The target is a bacterial core-binding (CB) domain-containing protein.

Target sequence: MCCTASKEAVHRTVQSYRDAWRLFLRFTAKRRKRPVADLELEDFTEADVLSFLNHIEHERHSTTITRNCRLAALRSFFSFVAEHEPLAAKQCAEVLHVPFKLAWLDSL

Starting nanobody, numbered sequentially along the chain: QVQLVESGGGSVQAGGSLRLSCAASGSNASKYTMGWYRQAPGKQRELVAAISSRGRTLYADFVKGRFTISRDNAKNTVYLQMNSLKPEDTAVYYCKAVNILRGLDGGDLDYWGQGTQVTVSS

In silico complex, binder last:
């Protein structure tokens, strides 16, 4: 949704994916008390994604639109992983079930 | 950045066994998911088995318990023990190493070995 757009918006969307990954990796490393370099693919579970999304929404004050954009970037990565690491297919499927929030529900 | 060298291929009679080895060299080779793929003439390359850096395994359905993948991280080597071999197992077997997280730094996502021939005679 936030990643569909004109060619100019595609460029900003690629930058947003990279930013989302950096934030998620740093968050996960801190939460697990390990350097980013020591994380392995198995360390990025659905629970880690949910914790990250909660963190950016409630502690970094990201809007629902920004939260959904970060989730879209992470889902794109996990889809790519599933194509290249068959062992991770189940893990990726679990992450891909994390729902986007509807913006109008944000007002409740 | 990672180099893979397969060994252990050869000819064997049906019902026999072979053990393939794939030695990996390079930085952080122990952090890679390792796998064996095979390709018979005129066919597409297919997954045989994979093993994660932490030892989780996956086998293709056609393996049916006949093959076992294992790894020795001290030697950076992955093995495929192939038992009860059948003529249809005849193929070139390729070792693959992949680490998606290392690929985010602009490096290659995966590395392939040169392949080793396995021939099973009836």
């Amino acid at each position: 949704m936030c990643c569909t757009a004109s060619k100019e918006a595609v460029h900003r969307t690629v930058q947003s994916y990279r930013d989302a990954w950096r934030l998620f990796l740093r968050f996960t490393a801190k939460r697990r008390k390990r350097p980013v370099a020591d994380l392995e693919l198995e360390d990025f579970t659905e629970a880690d994604v949910l914790s990250f999304l909660n963190h950016i929404e409630h502690e970094r004050h990201s809007t629902t639109i920004t939260r959904n954009c970060r989730l879209a970037a992470l889902r794109s990565f996990f889809s790519f992983v599933a194509e290249h690491e068959p062992l991770a297919a189940k893990q990726c499927a679990e992450v891909l079930h994390v729902p986007f929030k509807l913006a109008w529900l944000d007002s409740l | 950045q990672v180099q893979l060298v397969e060994s252990g291929g050869g000819s064997v009679q049906a019902g026999g066994s072979l053990r393939l080895s794939c030695a990996a060299s390079g930085s952080n080779a122990s952090k890679y998911t390792m796998g064996w793929y095979r390709q018979a003439p005129g066919k597409q390359r297919e997954l045989v088995a994979a093993i994660s850096s932490r030892g989780r395994t996956l086998y293709a359905d056609f393996v049916k318990g006949r093959f076992t993948i294992s790894r020795d991280n001290a030697k950076n080597t992955v093995y495929l023990q192939m038992n009860s071999l059948k003529p249809e197992d005849t193929a070139v077997y390729y070792c693959k190493a992949v680490n998606i997280l290392r690929g985010l730094d602009g490096g290659d996502l995966d590395y392939w070995g040169q392949g080793t021939q396995v021939t099973v005679s009836s």

Nothing here was measured: all structures and all changes in binding are computed predictions.

Trial 1 made the CDR3 edits R102I/D105P/D108S, and the nanobody was predicted to bind more tightly. R102 had hydrogen-bonded to the backbone of target A37, whereas none of the new side chains made steady contact. The pose shifted, and binder K96 gained a salt bridge to target E85. Removing two aspartates may have suited the acidic target surface, though the contacts offered no clear explanation. This design became the parent sequence.

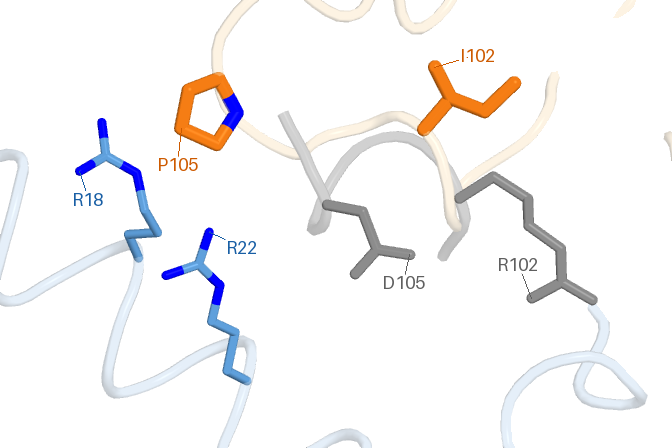
D105P and R102I near target R18 and R22, with the old binder laid onto the new pose, old side chains gray, new ones orange and target residues blue. Dashes in these pictures mark polar contacts in a single prediction; only those that persist from model to model count as bonds in the text.

Trial 2 introduced N28L/T33S in CDR1, and predicted binding tightened. Position 28 lost only a faint contact, but S33 hydrogen-bonded to target E85, against which threonine had merely packed. As the pose shifted, binder I102 settled against target W21 and L41, and binder I100 against target F80. Both the polar bond and the added hydrophobic burial plausibly helped, and the edits were carried forward.

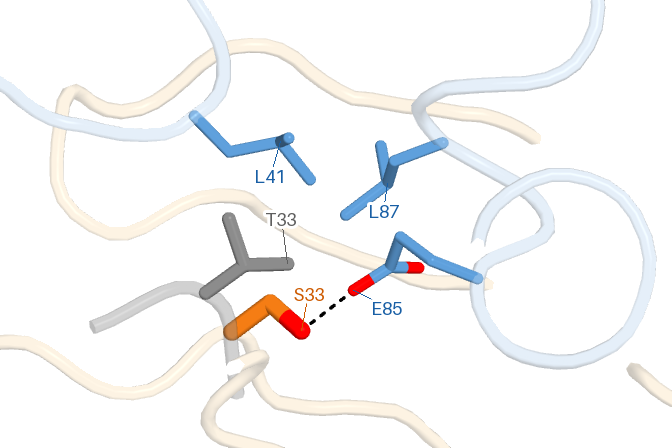
T33S with target L41, E85 and L87.

With S33K/G106L, the design in trial 3 was predicted to bind far more weakly. K33 lay against target L41 and E85, giving up the serine's hydrogen bond without forming a salt bridge. In CDR3, L106 packed against target F80, which glycine had only grazed. Confining a charge beside a leucine could have been costly, as could losing glycine's backbone freedom. The parent sequence was retained.

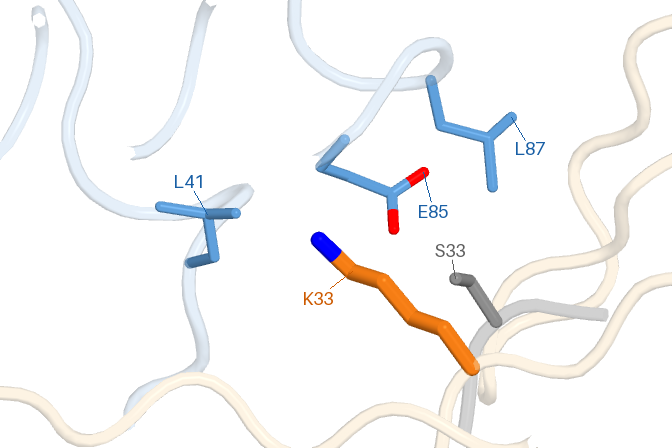
S33K beside target L41, E85 and L87.

Trial 4 combined T57Q in CDR2 with K96T/L101F in CDR3, and predicted binding was much weaker. Position 57 remained marginal, and T96 lost a slight contact with target H84. F101 spread across the target's hydrophobic patch around W21, L41, F44 and F77, while binder I102 lost its hold there. The ring seemed to displace a useful neighbor, and the edits were dropped.

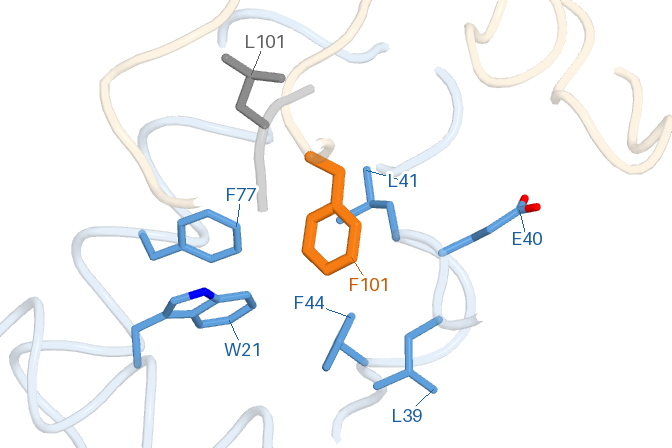
L101F among target W21, L41, F44 and F77.

R56N/L104V, in trial 5, left predicted binding about the same. In CDR2, R56 had formed a salt bridge with target E42 and a hydrogen bond to the backbone of target L87, but the shorter asparagine hardly reached either. V104 lost contacts that were already faint. New packing by binder K31, R54 and I102 on target E40 and E42 may have compensated. The parent sequence stayed in place.

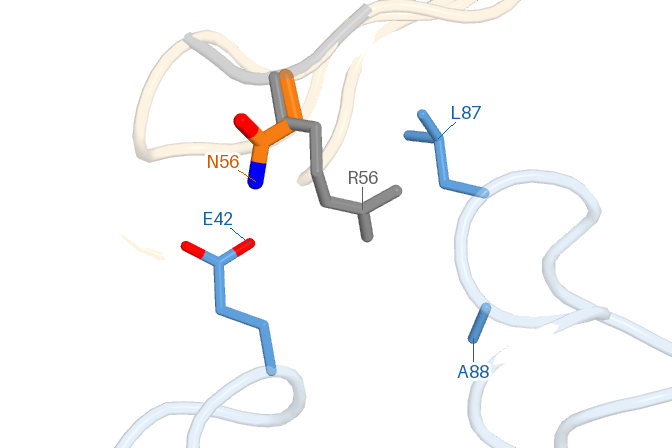
R56N near target E42 and L87.

Trial 6 tested S33A/S53G, giving a design expected to bind more weakly. Each edit removed a hydrogen-bonding hydroxyl, from beside target E85 in the first case and target E40 in the second. The pose moved, and binder I102 lost its packing on target W21 and L41. The serines may have helped align the hydrophobic contacts, and both were kept.

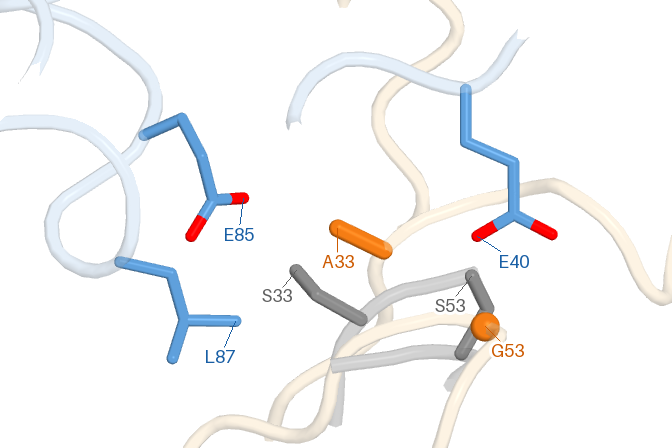
S33A and S53G with target E40, E85 and L87.

Weaker binding was also predicted for L58K/V98T in trial 7. In CDR2, L58 had rested on target P86 and L87. Lysine kept the proline contact and hydrogen-bonded to its backbone, but left the leucine, while T98 remained at the margin. Binder I102 also came off the hydrophobic patch. The new hydrogen bond apparently could not repay the lost nonpolar burial, and neither edit was adopted.

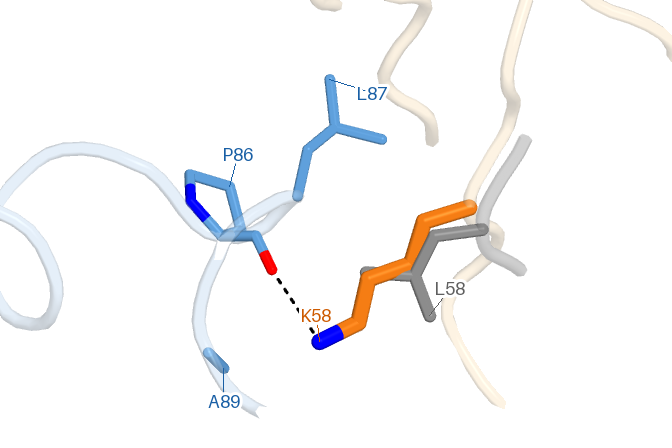
L58K beside target P86 and L87.

In trial 8, the CDR2 pair A50T/L58A was predicted to bind far more weakly. T50 packed on target L87 as alanine had, while A58 touched L87 but no longer covered target P86. Together with the preceding trial, this suggested that position 58 benefited from a side chain able to cover both, although the polar threonine could have shared the blame. The parent sequence stood.

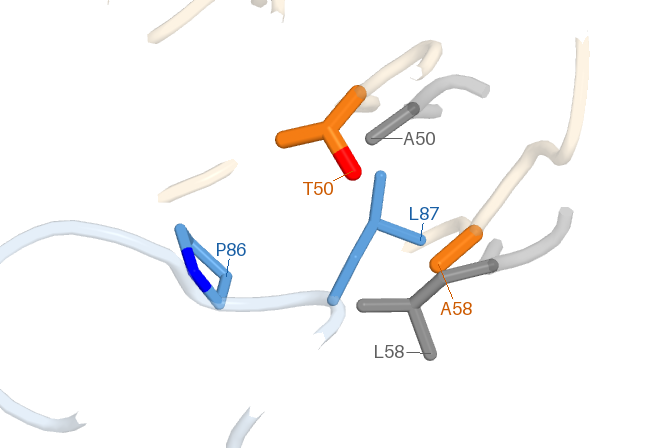
L58A and A50T against target P86 and L87.

Trial 9 changed CDR3 by I102M/G103W, and modelled binding weakened. I102 had packed against target W21, L41 and F44, but methionine found no steady contact. W103 reached target W21 in a shifted pose, and binder I100 left target F80. A bulky ring at the patch's edge appeared a poor substitute for an aliphatic side chain seated within it, and the pair was discarded.

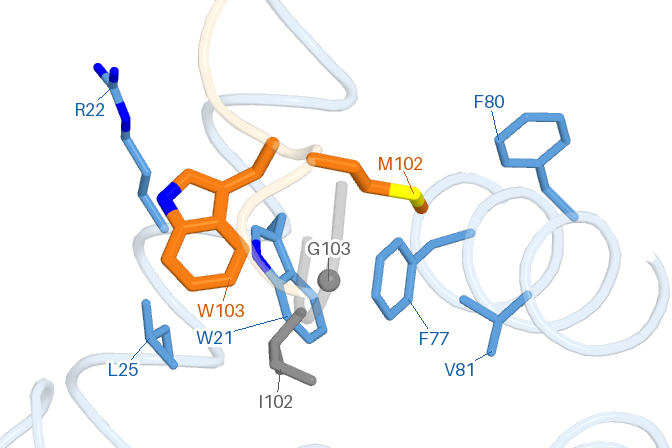
I102M and G103W near target W21, L25 and F77, with the old binder laid onto the new pose.

The S53R/G103L design of trial 10 was predicted to bind more weakly. R53 replaced a hydrogen bond to target E40 with a salt bridge, and L103 packed on target W21 and F77. However, the pose shifted and binder I100 lost target F77 and F80. As with tryptophan, a side chain at 103 may have disturbed a loop shape that glycine allowed. The edits were set aside.

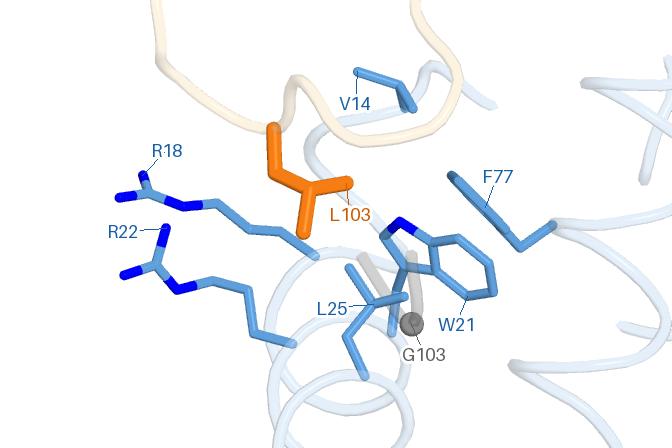
G103L near target W21 and F77, with the old binder laid onto the new pose.

Trial 11 applied L101W/I102T/G107K to CDR3, and binding was again computed to be weaker. W101 lay on target L39 and E40, while T102 and K107 had no steady partners. The pose moved, and binder I100 came away from target F80. The smaller, more polar threonine probably served the hydrophobic patch poorly, though its effect was not isolated. None of these edits was kept.

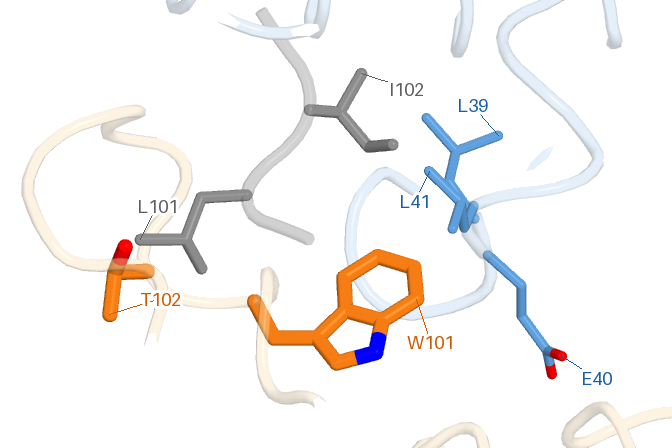
I102T and L101W near target L39, E40 and L41, with the old binder laid onto the new pose.

V98L/N99Y, the CDR3 edits of trial 12, gave tighter predicted binding. The longer leucine packed against target E85, which valine had scarcely reached. Y99, like the asparagine before it, made no steady target contact. Binder I100 exchanged target L41 and F80 for V81. Better filling beside E85 was a plausible cause, though tyrosine might have acted on loop shape. This became the new parent sequence.

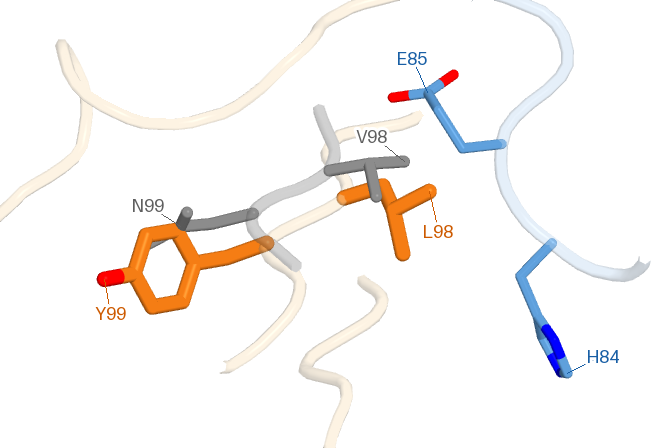
V98L and N99Y near target H84 and E85.

Trial 13 paired R54N with P105V, and the result was expected to bind more weakly. In CDR2, R54 had formed salt bridges with target E40, E42 and D43, despite lying near the positive target R34. Asparagine only brushed E42. V105 kept proline's contact with target F77 and traded target S76 for W21. Losing the charge that matched the acidic cluster was the likelier cause, and the parent sequence was unchanged.

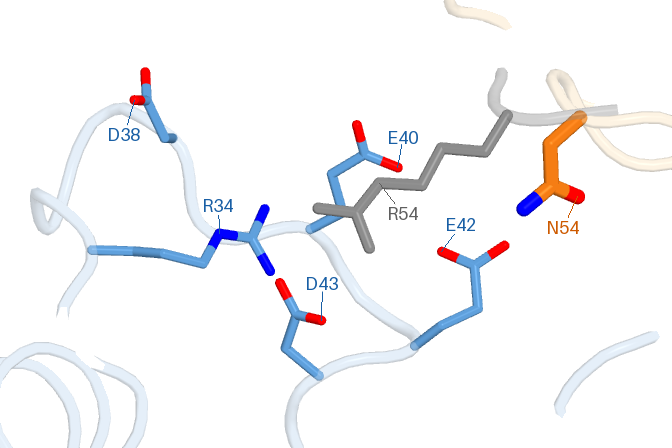
R54N with target R34, E40, E42 and D43.

Predicted binding was essentially unchanged by L104R/G107V in trial 14. L104 had only skimmed target F77 and F80, and arginine made no steady contact. V107 grazed target F80 just as glycine had. These CDR3 positions seemed peripheral enough to accept charge or bulk, but the edits were not carried forward.

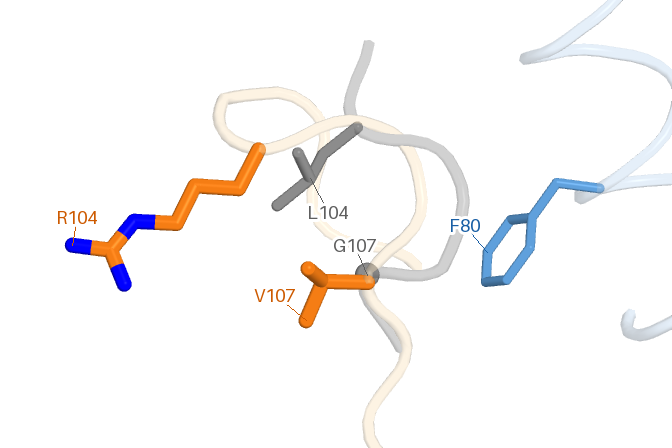
L104R and G107V near target F80, with the old binder laid onto the new pose.

Trial 15 made K96R/L101P in CDR3, and the design was predicted to bind more tightly. R96 hydrogen-bonded to the backbone of target H84, which lysine had only approached in the parent sequence. P101 stayed marginal, but binder I100 regained target L41 and F80, and binder L98 reached H84. Lysine had made a similar backbone bond in several weaker designs, so proline's stiffening of the loop may also have mattered. Both edits entered the parent sequence.

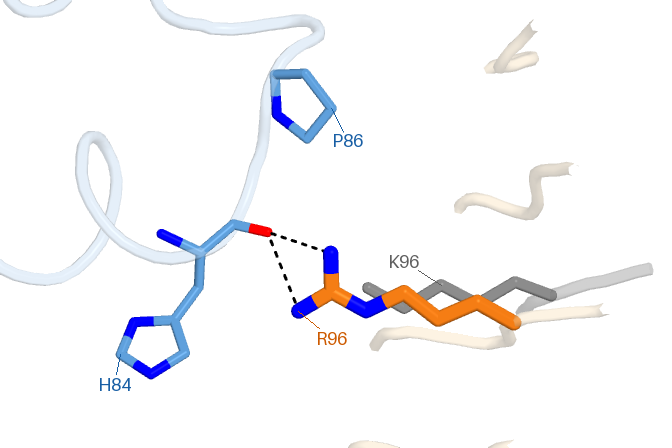
K96R beside target H84 and P86.

For S33T/L98V/I102L in trial 16, the prediction was much weaker binding. T33 kept the hydrogen bond to target E85, while V98 lost its packing on that residue. L102 retained isoleucine's contacts, adding target L39 and a backbone hydrogen bond to target W21. Binder L47 left target P86, and binder P105 left target F80. Undoing two earlier edits may have loosened the fit, but the contacts did not explain so large a loss. The design was dropped.

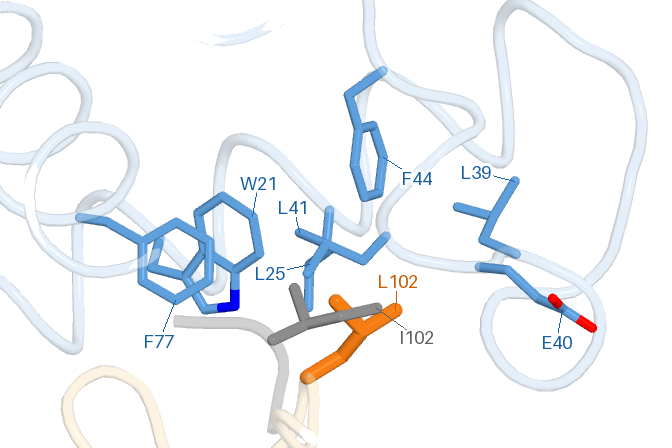
I102L among target W21, L25, L39, L41 and F44.

Trial 17, A50F/S53E in CDR2, made no real difference to predicted binding. F50 extended alanine's contact with target L87 to E85 and P86. E53 had no steady partner, and binder R54 lost its salt bridge to target E40. Extra packing may have offset the cost of a negative charge near the acidic cluster. The parent sequence was kept.

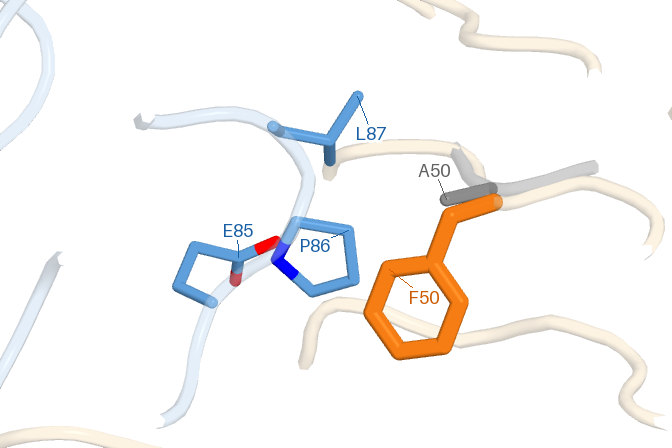
A50F against target E85, P86 and L87.

S33N/S52Q/P105M was predicted to bind more weakly in trial 18. N33 preserved the hydrogen bond to target E85, and Q52 in CDR2 made one to target E42, but binder R56 lost its salt bridge there. M105 packed on target W21 instead of F77 and F80. Glutamine may have competed with the arginine, and the loop may have missed proline's rigidity. These edits were not adopted.

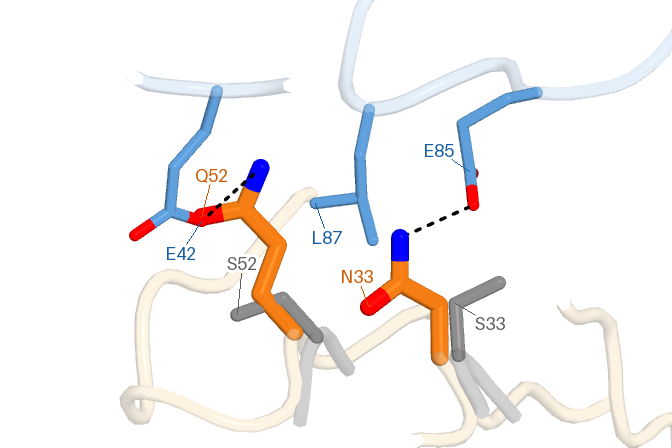
S33N and S52Q with target E42, E85 and L87.

The best design overall came from trial 15. It carried N28L/T33S/K96R/V98L/N99Y/L101P/R102I/D105P/D108S and, with a confidently modelled interface, was predicted to bind far more tightly than the starting nanobody.

Final sequence: QVQLVESGGGSVQAGGSLRLSCAASGSLASKYSMGWYRQAPGKQRELVAAISSRGRTLYADFVKGRFTISRDNAKNTVYLQMNSLKPEDTAVYYCRALYIPIGLPGGSLDYWGQGTQVTVSS

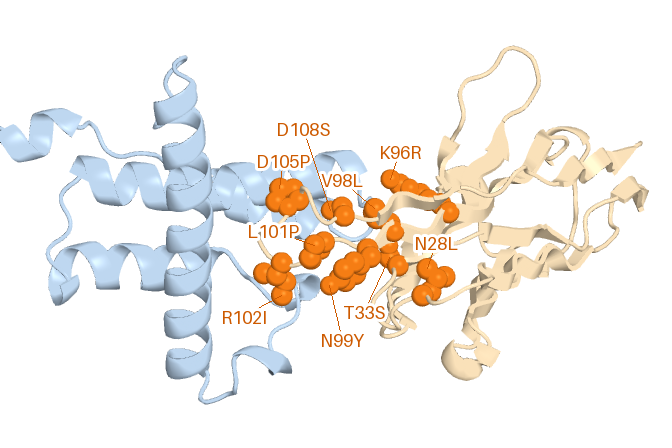
The final complex, with the target pale blue, the binder pale orange and side chains that differ from the start shown as orange spheres.

The predictions favored a binder that covered the target's hydrophobic helical patch with aliphatic side chains: I100 on target L41, F77, F80 and V81, and I102 on target W21, L25, L41 and F44, with P105 alongside. The target's acidic E40, E42 and D43 suited positive side chains, chiefly binder R54, while R56 appeared more replaceable. Along the target's H84 to L87 stretch, the favored binder residues were a small hydrogen-bonding serine at 33, arginine at 96, and leucines at 58 and 98, supported by framework L47.

Since edits came in groups, these preferences remained inferences. Designs fared worse in the predictions when they put large aromatic rings at binder position 101, added bulk at 103, replaced S33, I102 or P105, shortened or charged L58, or removed the charge at 54. New contacts generally failed to pay when they came with I100 or I102 being pulled off the hydrophobic patch.